The binder, an antibody Fv, covered a largely helical surface of a nucleoid-associated protein from the Microgenomates group, along with an adjoining patch of strand and loop. Structures and outcomes alike came from computation, and none was measured in an assay.

Target: MGLLDGVKQLGDLNQMRKTAQQIQSQLAAERVEVVKQTSKGTLKIVLTGDQKVLEVSLDGVRDYELEAALGEALYKSQMVAASKLQQLSGGMGGLMGGGGQ

Starting design: VH: EVQLVESGGGLVQPGGSLRLSCAASGFTSDYDVIHWVRQAPGKGLEWVASINLYSRSTYYADSVKGRFTISADTSKNTAYLQMNSLRAEDTAVYYCARIQLLLLILYGIYWGQGTLVTVSS VL: DIQMTQSPSSLSASVGDRVTITCRASQSIDDVLAWYQQKPGKAPKLLIYSANSLQSGVPSRFSGSRSGTDFTLTISSLQPEDFATYYCQQDLDYRWTFGQGTKVEIK

In silico complex, binder last:
Amino acid sequence: MGLLDGVKQLGDLNQMRKTAQQIQSQLAAERVEVVKQTSKGTLKIVLTGDQKVLEVSLDGVRDYELEAALGEALYKSQMVAASKLQQLSGGMGGLMGGGGQ
Amino acid sequence: EVQLVESGGGLVQPGGSLRLSCAASGFTSDYDVIHWVRQAPGKGLEWVASINLYSRSTYYADSVKGRFTISADTSKNTAYLQMNSLRAEDTAVYYCARIQLLLLILYGIYWGQGTLVTVSS
Amino acid sequence: DIQMTQSPSSLSASVGDRVTITCRASQSIDDVLAWYQQKPGKAPKLLIYSANSLQSGVPSRFSGSRSGTDFTLTISSLQPEDFATYYCQQDLDYRWTFGQGTKVEIK
């Protein structure tokens, strides 16, 4: 059962938003980590389950400018993806009432 | 449904300060992006500032940089625009707007009703 | 920064006319563009999001389209309540930009 089908099973637009927030919160609590040995040192990248940047570091030293830049890139990518899915799904974003009332 | 209510507008002399508030109710997220947009009398819409609630990164239009500060208190579901060193050209209706994106697919953009700031001697 | 160039700045039209308003983005914004209607003394009202998606409650005479970085708002048969100012807005990044606006007036 896909994500959209699961939301529709709840049968209430407000409940759909509540369920989406709960899933988002659960994903935000998850951590995924990549540690890679490179010619420049030990690279570490940590993201949340909902694709927010928590850490980019080399040999234990965080690069806050790179963390911010990657975060901005992910945000733009997510906005493009949302736009495409709303066009294809026939207005799931409209079910959330975007800009409406 | 997200609802936004701006407050804190009023009449102020040049060089003065005001703090605008944008209170949100409904289904808000600590991952939303909040924007302030202003409109001078008879003019178009001008973006002023934004804040990403998760990263706390802030962004400013050149016309207000160094004078205005955007902030948010997520425990109160409220964003703020601190406006210092106000000038006559800052006279405008100030709107707050909120972008919500959940699970990469549930997109919403919401606007408040606006609050008037008049900077005049 | 992404610049939005909107044209025309104003137009006069009669009820029943087909009206076209255009915006050009200075760089790719994909489909991440909104159109707003604003009447005097009111907040902007969202008409179109994601370039061509009609907001709930907006009449079907409004439509949006994209060709590359060129975006178009079309009103297929202008109605008396459509006399307003229209804005395009890129929503791709944290630094929003708006077109200059198009005032649609009754002829």

Numbering is sequential along each chain. Binder residues carry HC (heavy chain) or LC (light chain), and unmarked residues are the target's. Each round was built on, and compared with, the best design so far, called the template.

After HC L103S + LC D31H, the binder was predicted to bind more loosely. HC Leu103 in CDR-H3 had rested against Ala20, Ile23 and Gln24. Serine kept the backbone hydrogen bond to Gln24 and added one to the Ala20 backbone, but gave up the nonpolar contact. In CDR-L1, histidine still reached Gln87 but lost the aspartate's salt bridge to Lys84 and its backbone bond to Ser83. Either replacement could explain the decline.

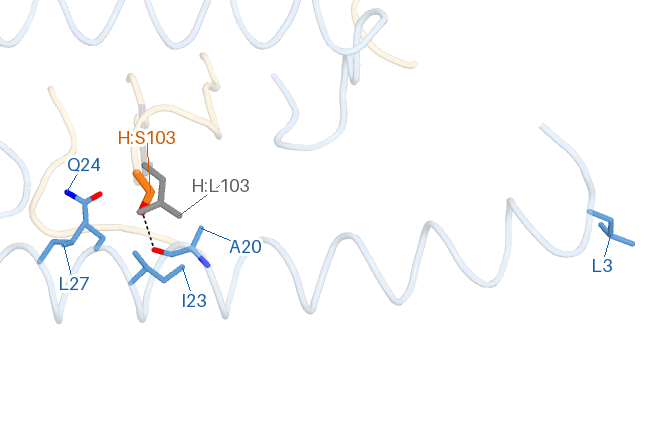
HC L103S near Ala20, Ile23 and Gln24, with the old side chain gray, the new one orange and target residues blue. Throughout, dashed lines are the polar contacts of just the one model drawn; only those that persist from model to model count as bonds in the text.

Against the template, the HC F27Y + HC L102T + LC Q55R variant lost heavily on predicted affinity. HC Phe27 in CDR-H1 had lain against Asn14, Arg17 and Lys18, and HC Leu102 in CDR-H3 against Ala20, Gln21 and Gln24. LC Gln55 in CDR-L2 had hydrogen-bonded to the Gly98 backbone. The variant could not be placed reliably, leaving its new contacts unknown.

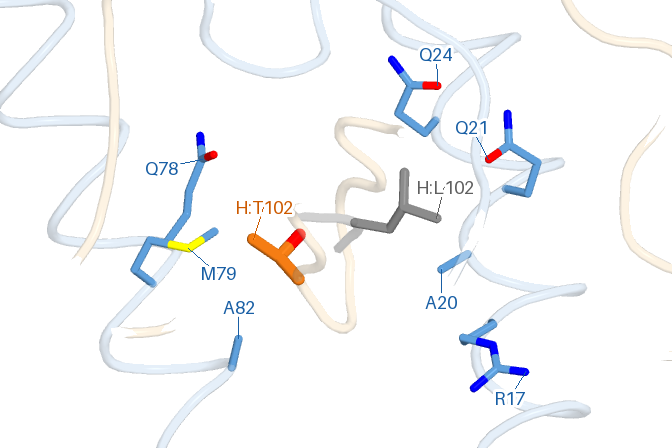
HC L102T beside Ala20, Gln21 and Gln24.

HC L102T was evaluated alone, and the prediction was strongly unfavorable. The binding mode again became uncertain, so this replacement could by itself account for the previous result. Threonine, shorter and more polar than leucine, probably covered Ala20 and the neighboring glutamines poorly.

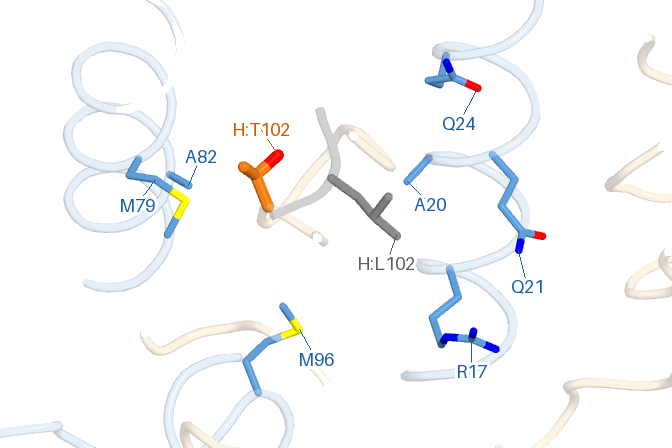
HC L102T among Arg17, Ala20, Gln21 and Gln24.

The HC S55L + HC Y107R + LC R95Y change decreased the binder's predicted affinity. Only HC Tyr107, in CDR-H3, had made steady contact, with Met79 and Gln86. A charged arginine may have suited the methionine less than an aromatic ring did, but no dependable structure emerged to test that idea.

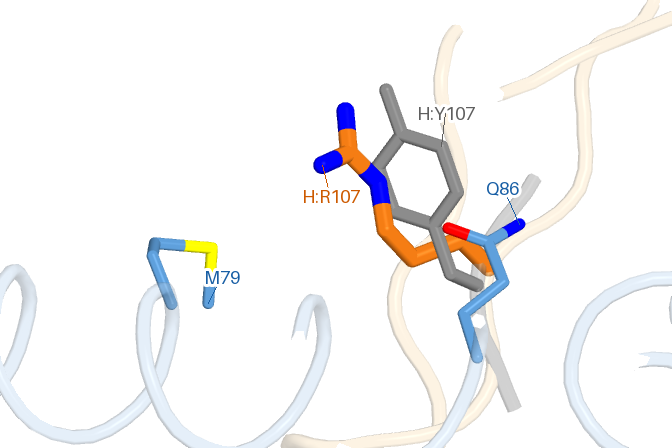
HC Y107R with Met79 and Gln86.

After HC F27M + HC Y31W + LC Y94Q, the binder was expected to bind much more loosely. Besides removing the HC Phe27 ring, this enlarged HC Tyr31 in CDR-H1, which lay against Gln24 and Ala28. It also took the ring of LC Tyr94 in CDR-L3 away from Glu72 and Tyr75. With the complex unresolved, no single replacement could be blamed.

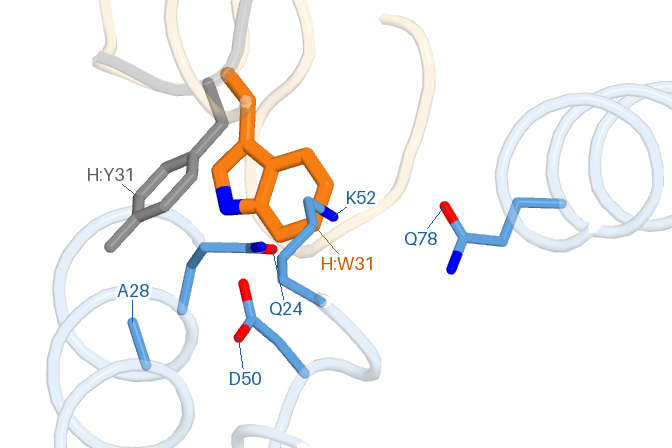
HC Y31W near Gln24 and Ala28, with the variant laid onto the earlier design's pose.

The HC Y110K + LC Y49F + LC L92A variant fell far behind the template in predicted affinity. HC Tyr110 in CDR-H3 had hydrogen-bonded to Arg17 and the Met96 backbone, and lysine might have repelled that arginine. Framework LC Tyr49, beside Gln86, lost its hydroxyl, while LC Leu92 in CDR-L3, beside Lys76, lost most of its side chain. The variant's orientation was too uncertain to separate these effects.

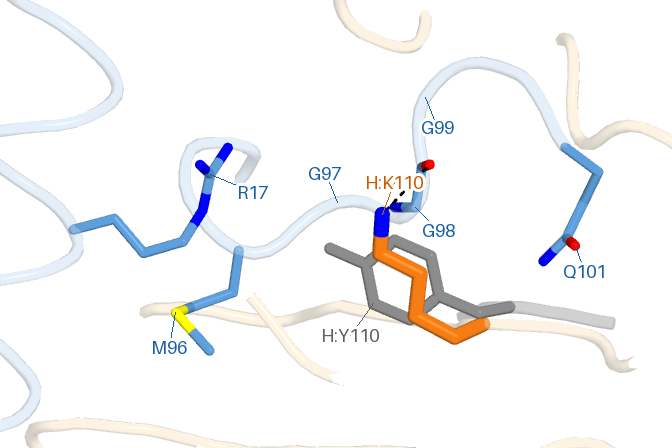
HC Y110K near Arg17, Met96 and Gly97.

For LC Y49N + LC R95Y, the predicted effect on binding was favorable. LC Tyr49 had only leaned against Gln86, whereas asparagine hydrogen-bonded to it, pairing amide with amide. LC position 95 in CDR-L3 made no steady contact before or after, and HC Thr28 lost its backbone bond to Gln21. The new hydrogen bond was a plausible source of the gain, though it was not isolated. Both replacements entered the template.

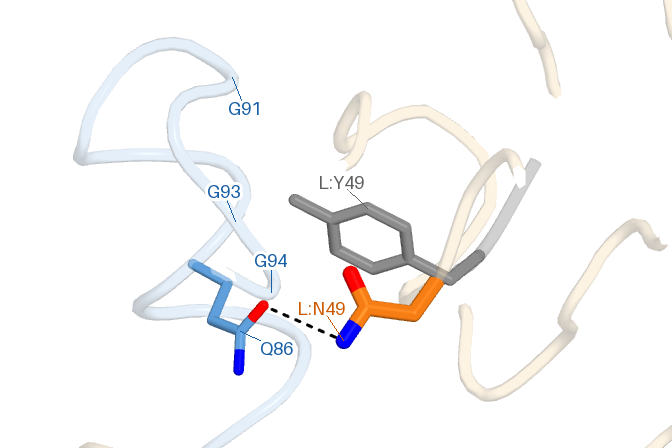
LC Y49N beside Gln86.

HC L102K + LC S56R sharply decreased the computed affinity, and no trustworthy binding mode remained. LC Ser56 in CDR-L2 had made no steady contact, whereas lysine put a charge where HC Leu102 had covered Ala20. Together with the threonine result, this suggested a need for a nonpolar side chain there, although the arginine may have contributed.

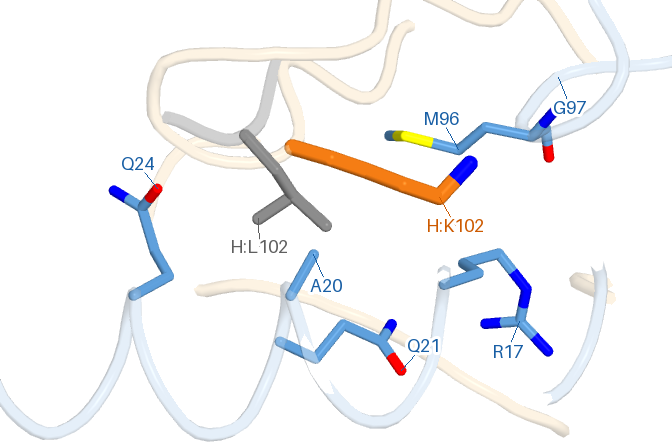
HC L102K near Arg17, Ala20, Gln21 and Gln24, with the variant laid onto the earlier design's pose.

After HC Y54W, the binder was predicted to bind more tightly. In the template, this CDR-H2 tyrosine contacted only Lys52, while tryptophan extended across Lys52, Val53 and Leu54. The larger ring presumably buried more nonpolar surface on the strand and loop patch. Elsewhere, HC Phe27 gained contact with Arg17 and Gln21, and HC Tyr107 with Ala82. The replacement was carried forward.

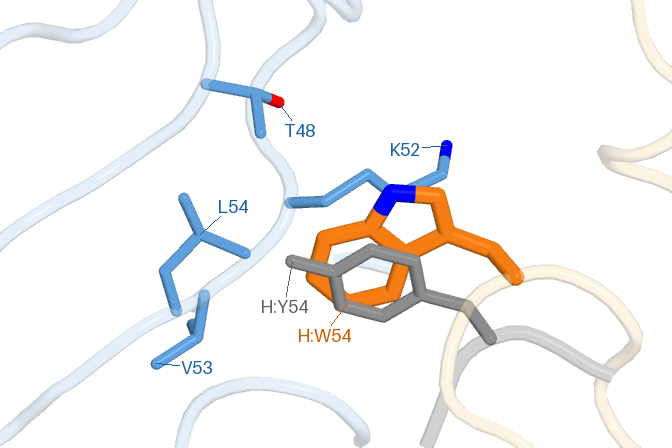
HC Y54W with Thr48, Lys52, Val53 and Leu54.

Against the template, the HC Y31L + LC L54I variant lost by a wide margin on predicted affinity and could not be positioned with confidence. LC Leu54 in CDR-L2 had no steady target contact, which cast suspicion on the removal of HC Tyr31 from Gln24 and Ala28. Tryptophan and leucine had both appeared there in much poorer variants, hinting that tyrosine's shape or hydroxyl mattered, but neither was tested alone.

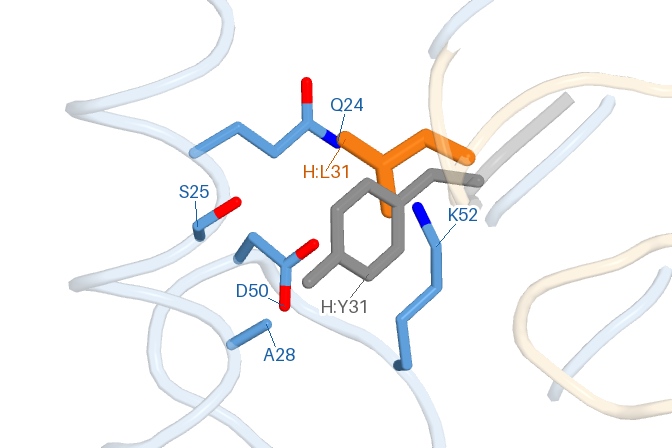
HC Y31L near Gln24, Ser25 and Ala28, with the variant laid onto the earlier design's pose.

HC N52D + HC L104G + HC Y107W was evaluated, and the computed call was favorable. HC Tyr107 had contacted Met79, Ala82 and Gln86, but tryptophan lay instead against Met16, Arg17, Ala20 and Met92, a mostly nonpolar site suited to a broad ring. HC Leu104 had touched Gln78, while glycine only grazed Ala82 and Leu85 and may have freed CDR-H3 to rearrange. HC position 52 in CDR-H2 still made no steady contact, and HC Tyr31 gained a hydrogen bond to Ser25. All three replacements joined the template, with the credit shared.

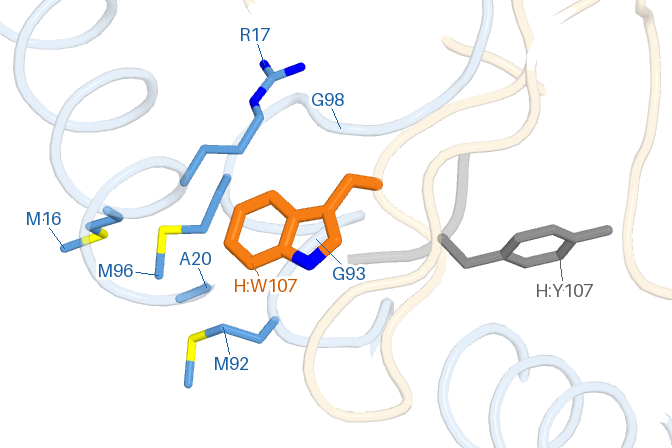
HC Y107W among Met16, Arg17, Ala20 and Met92.

The LC Y95T change did not appreciably alter the predicted affinity. Tyrosine had only brushed Glu72, and threonine made no lasting contact, so the ring appeared dispensable. The template kept tyrosine.

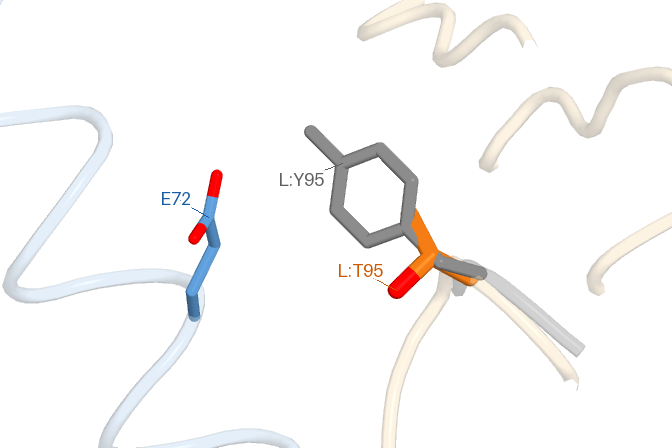
LC Y95T near Glu72.

After HC W107F + LC V32L + LC Y94F, the binder was predicted to bind more loosely. HC Phe107 left the site around Met16 and Met92 for Met79 and Ala82, much where tyrosine had been. HC Gln100 also lost its hydrogen bond to Arg17, HC Tyr31 its bond to Ser25, and HC Ile105 its contact with Met92. By contrast, LC Leu32 in CDR-L1 kept Met79 and Val80 and added Ser83, while LC Phe94 kept Glu72 and Tyr75. Loss of the tryptophan therefore seemed the likeliest cause.

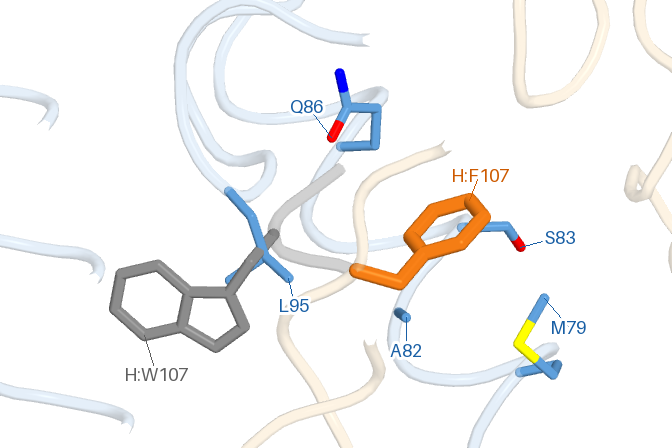
HC W107F near Met79 and Ala82, with the old binder laid onto the new pose.

The HC F27W + LC D91L variant roughly tied with the template on predicted affinity. HC Trp27 stayed against Arg17 and Lys18, traded Gln21 for Asn14 and hydrogen-bonded to the latter. In CDR-L3, LC Leu91 settled against Met79, which aspartate had scarcely reached. However, HC Trp107 lost contact with Met92, possibly offsetting these gains. Neither replacement was kept.

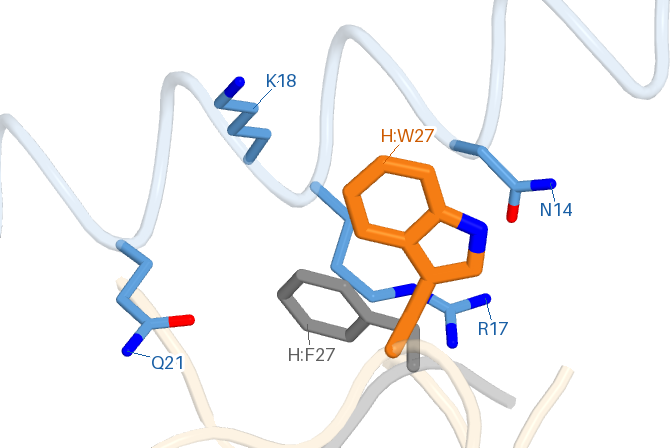
HC F27W with Asn14, Arg17, Lys18 and Gln21.

For LC N49R + LC D93N, the computed call was neutral. LC Asn49 by then only skimmed Gln86, whereas arginine lay against it and formed a hydrogen bond, and LC Ser50 also bonded to Gln86. LC Asn93 in CDR-L3 touched Lys76 as aspartate had, suggesting that the charge was not essential. Contacts of HC Ile105 with Met92 and LC Asn52 with Gln87 were lost. The template stood.

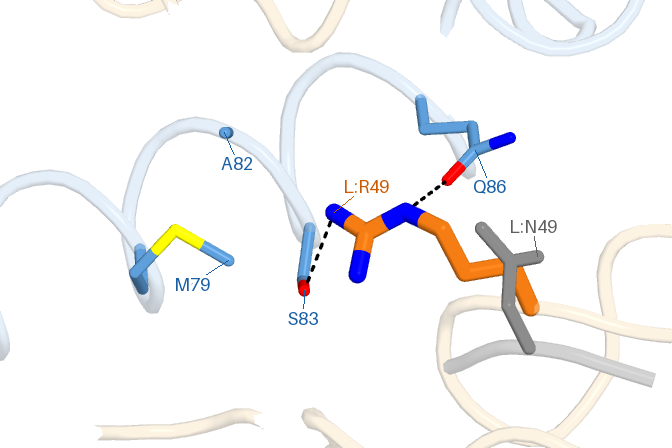
LC N49R near Ser83 and Gln86.

The best design carried HC N52D + HC Y54W + HC L104G + HC Y107W + LC Y49N + LC R95Y. It was predicted to bind far better than the starting design, with a confidently modelled interface.

Final design: VH: EVQLVESGGGLVQPGGSLRLSCAASGFTSDYDVIHWVRQAPGKGLEWVASIDLWSRSTYYADSVKGRFTISADTSKNTAYLQMNSLRAEDTAVYYCARIQLLLGILWGIYWGQGTLVTVSS VL: DIQMTQSPSSLSASVGDRVTITCRASQSIDDVLAWYQQKPGKAPKLLINSANSLQSGVPSRFSGSRSGTDFTLTISSLQPEDFATYYCQQDLDYYWTFGQGTKVEIK

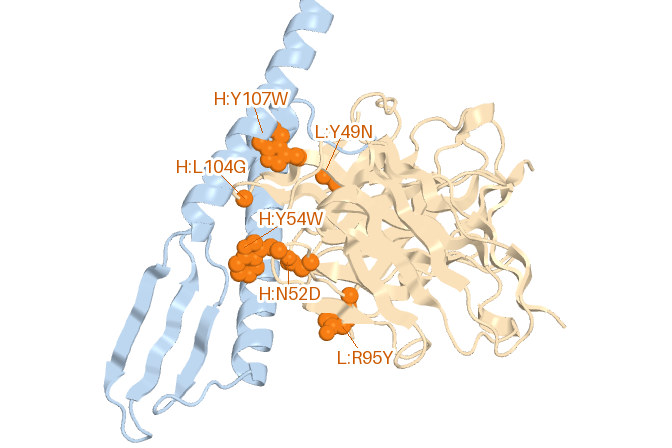
The whole final complex, with the target pale blue, the binder pale orange and side chains that differ from the start shown as orange spheres.

Overall, the predictions favored large nonpolar side chains on the heavy chain. The firmest evidence, from single replacements, supported HC Leu102 over Ala20 and Gln21, and HC Trp54 over Thr48, Lys52 and Leu54. Combined replacements supported HC Trp107, alongside HC Gly104, at the site around Met16 and Met92. They also supported keeping HC Leu103 against Ile23, HC Tyr31 by Gln24 and Ser25, and HC Tyr110 bonded to Arg17. HC position 27 accepted phenylalanine or tryptophan.

On the light chain, the favored design met Lys84 with the acidic LC Asp30 and LC Asp31, and Met79 and Val80 with the nonpolar LC Val32. It offered hydrogen-bonding partners to Ser83 and Gln87, and kept the aromatic LC Tyr94 against Tyr75. Asparagine or arginine served at LC position 49 near Gln86, and LC position 95 was tolerant. The predictions argued against polar or charged side chains at HC position 102. Less certainly, they disfavored serine at HC 103, positive charge at HC 107 or 110, a smaller ring at HC 107, replacing HC Tyr31, and giving up a salt bridge to Lys84.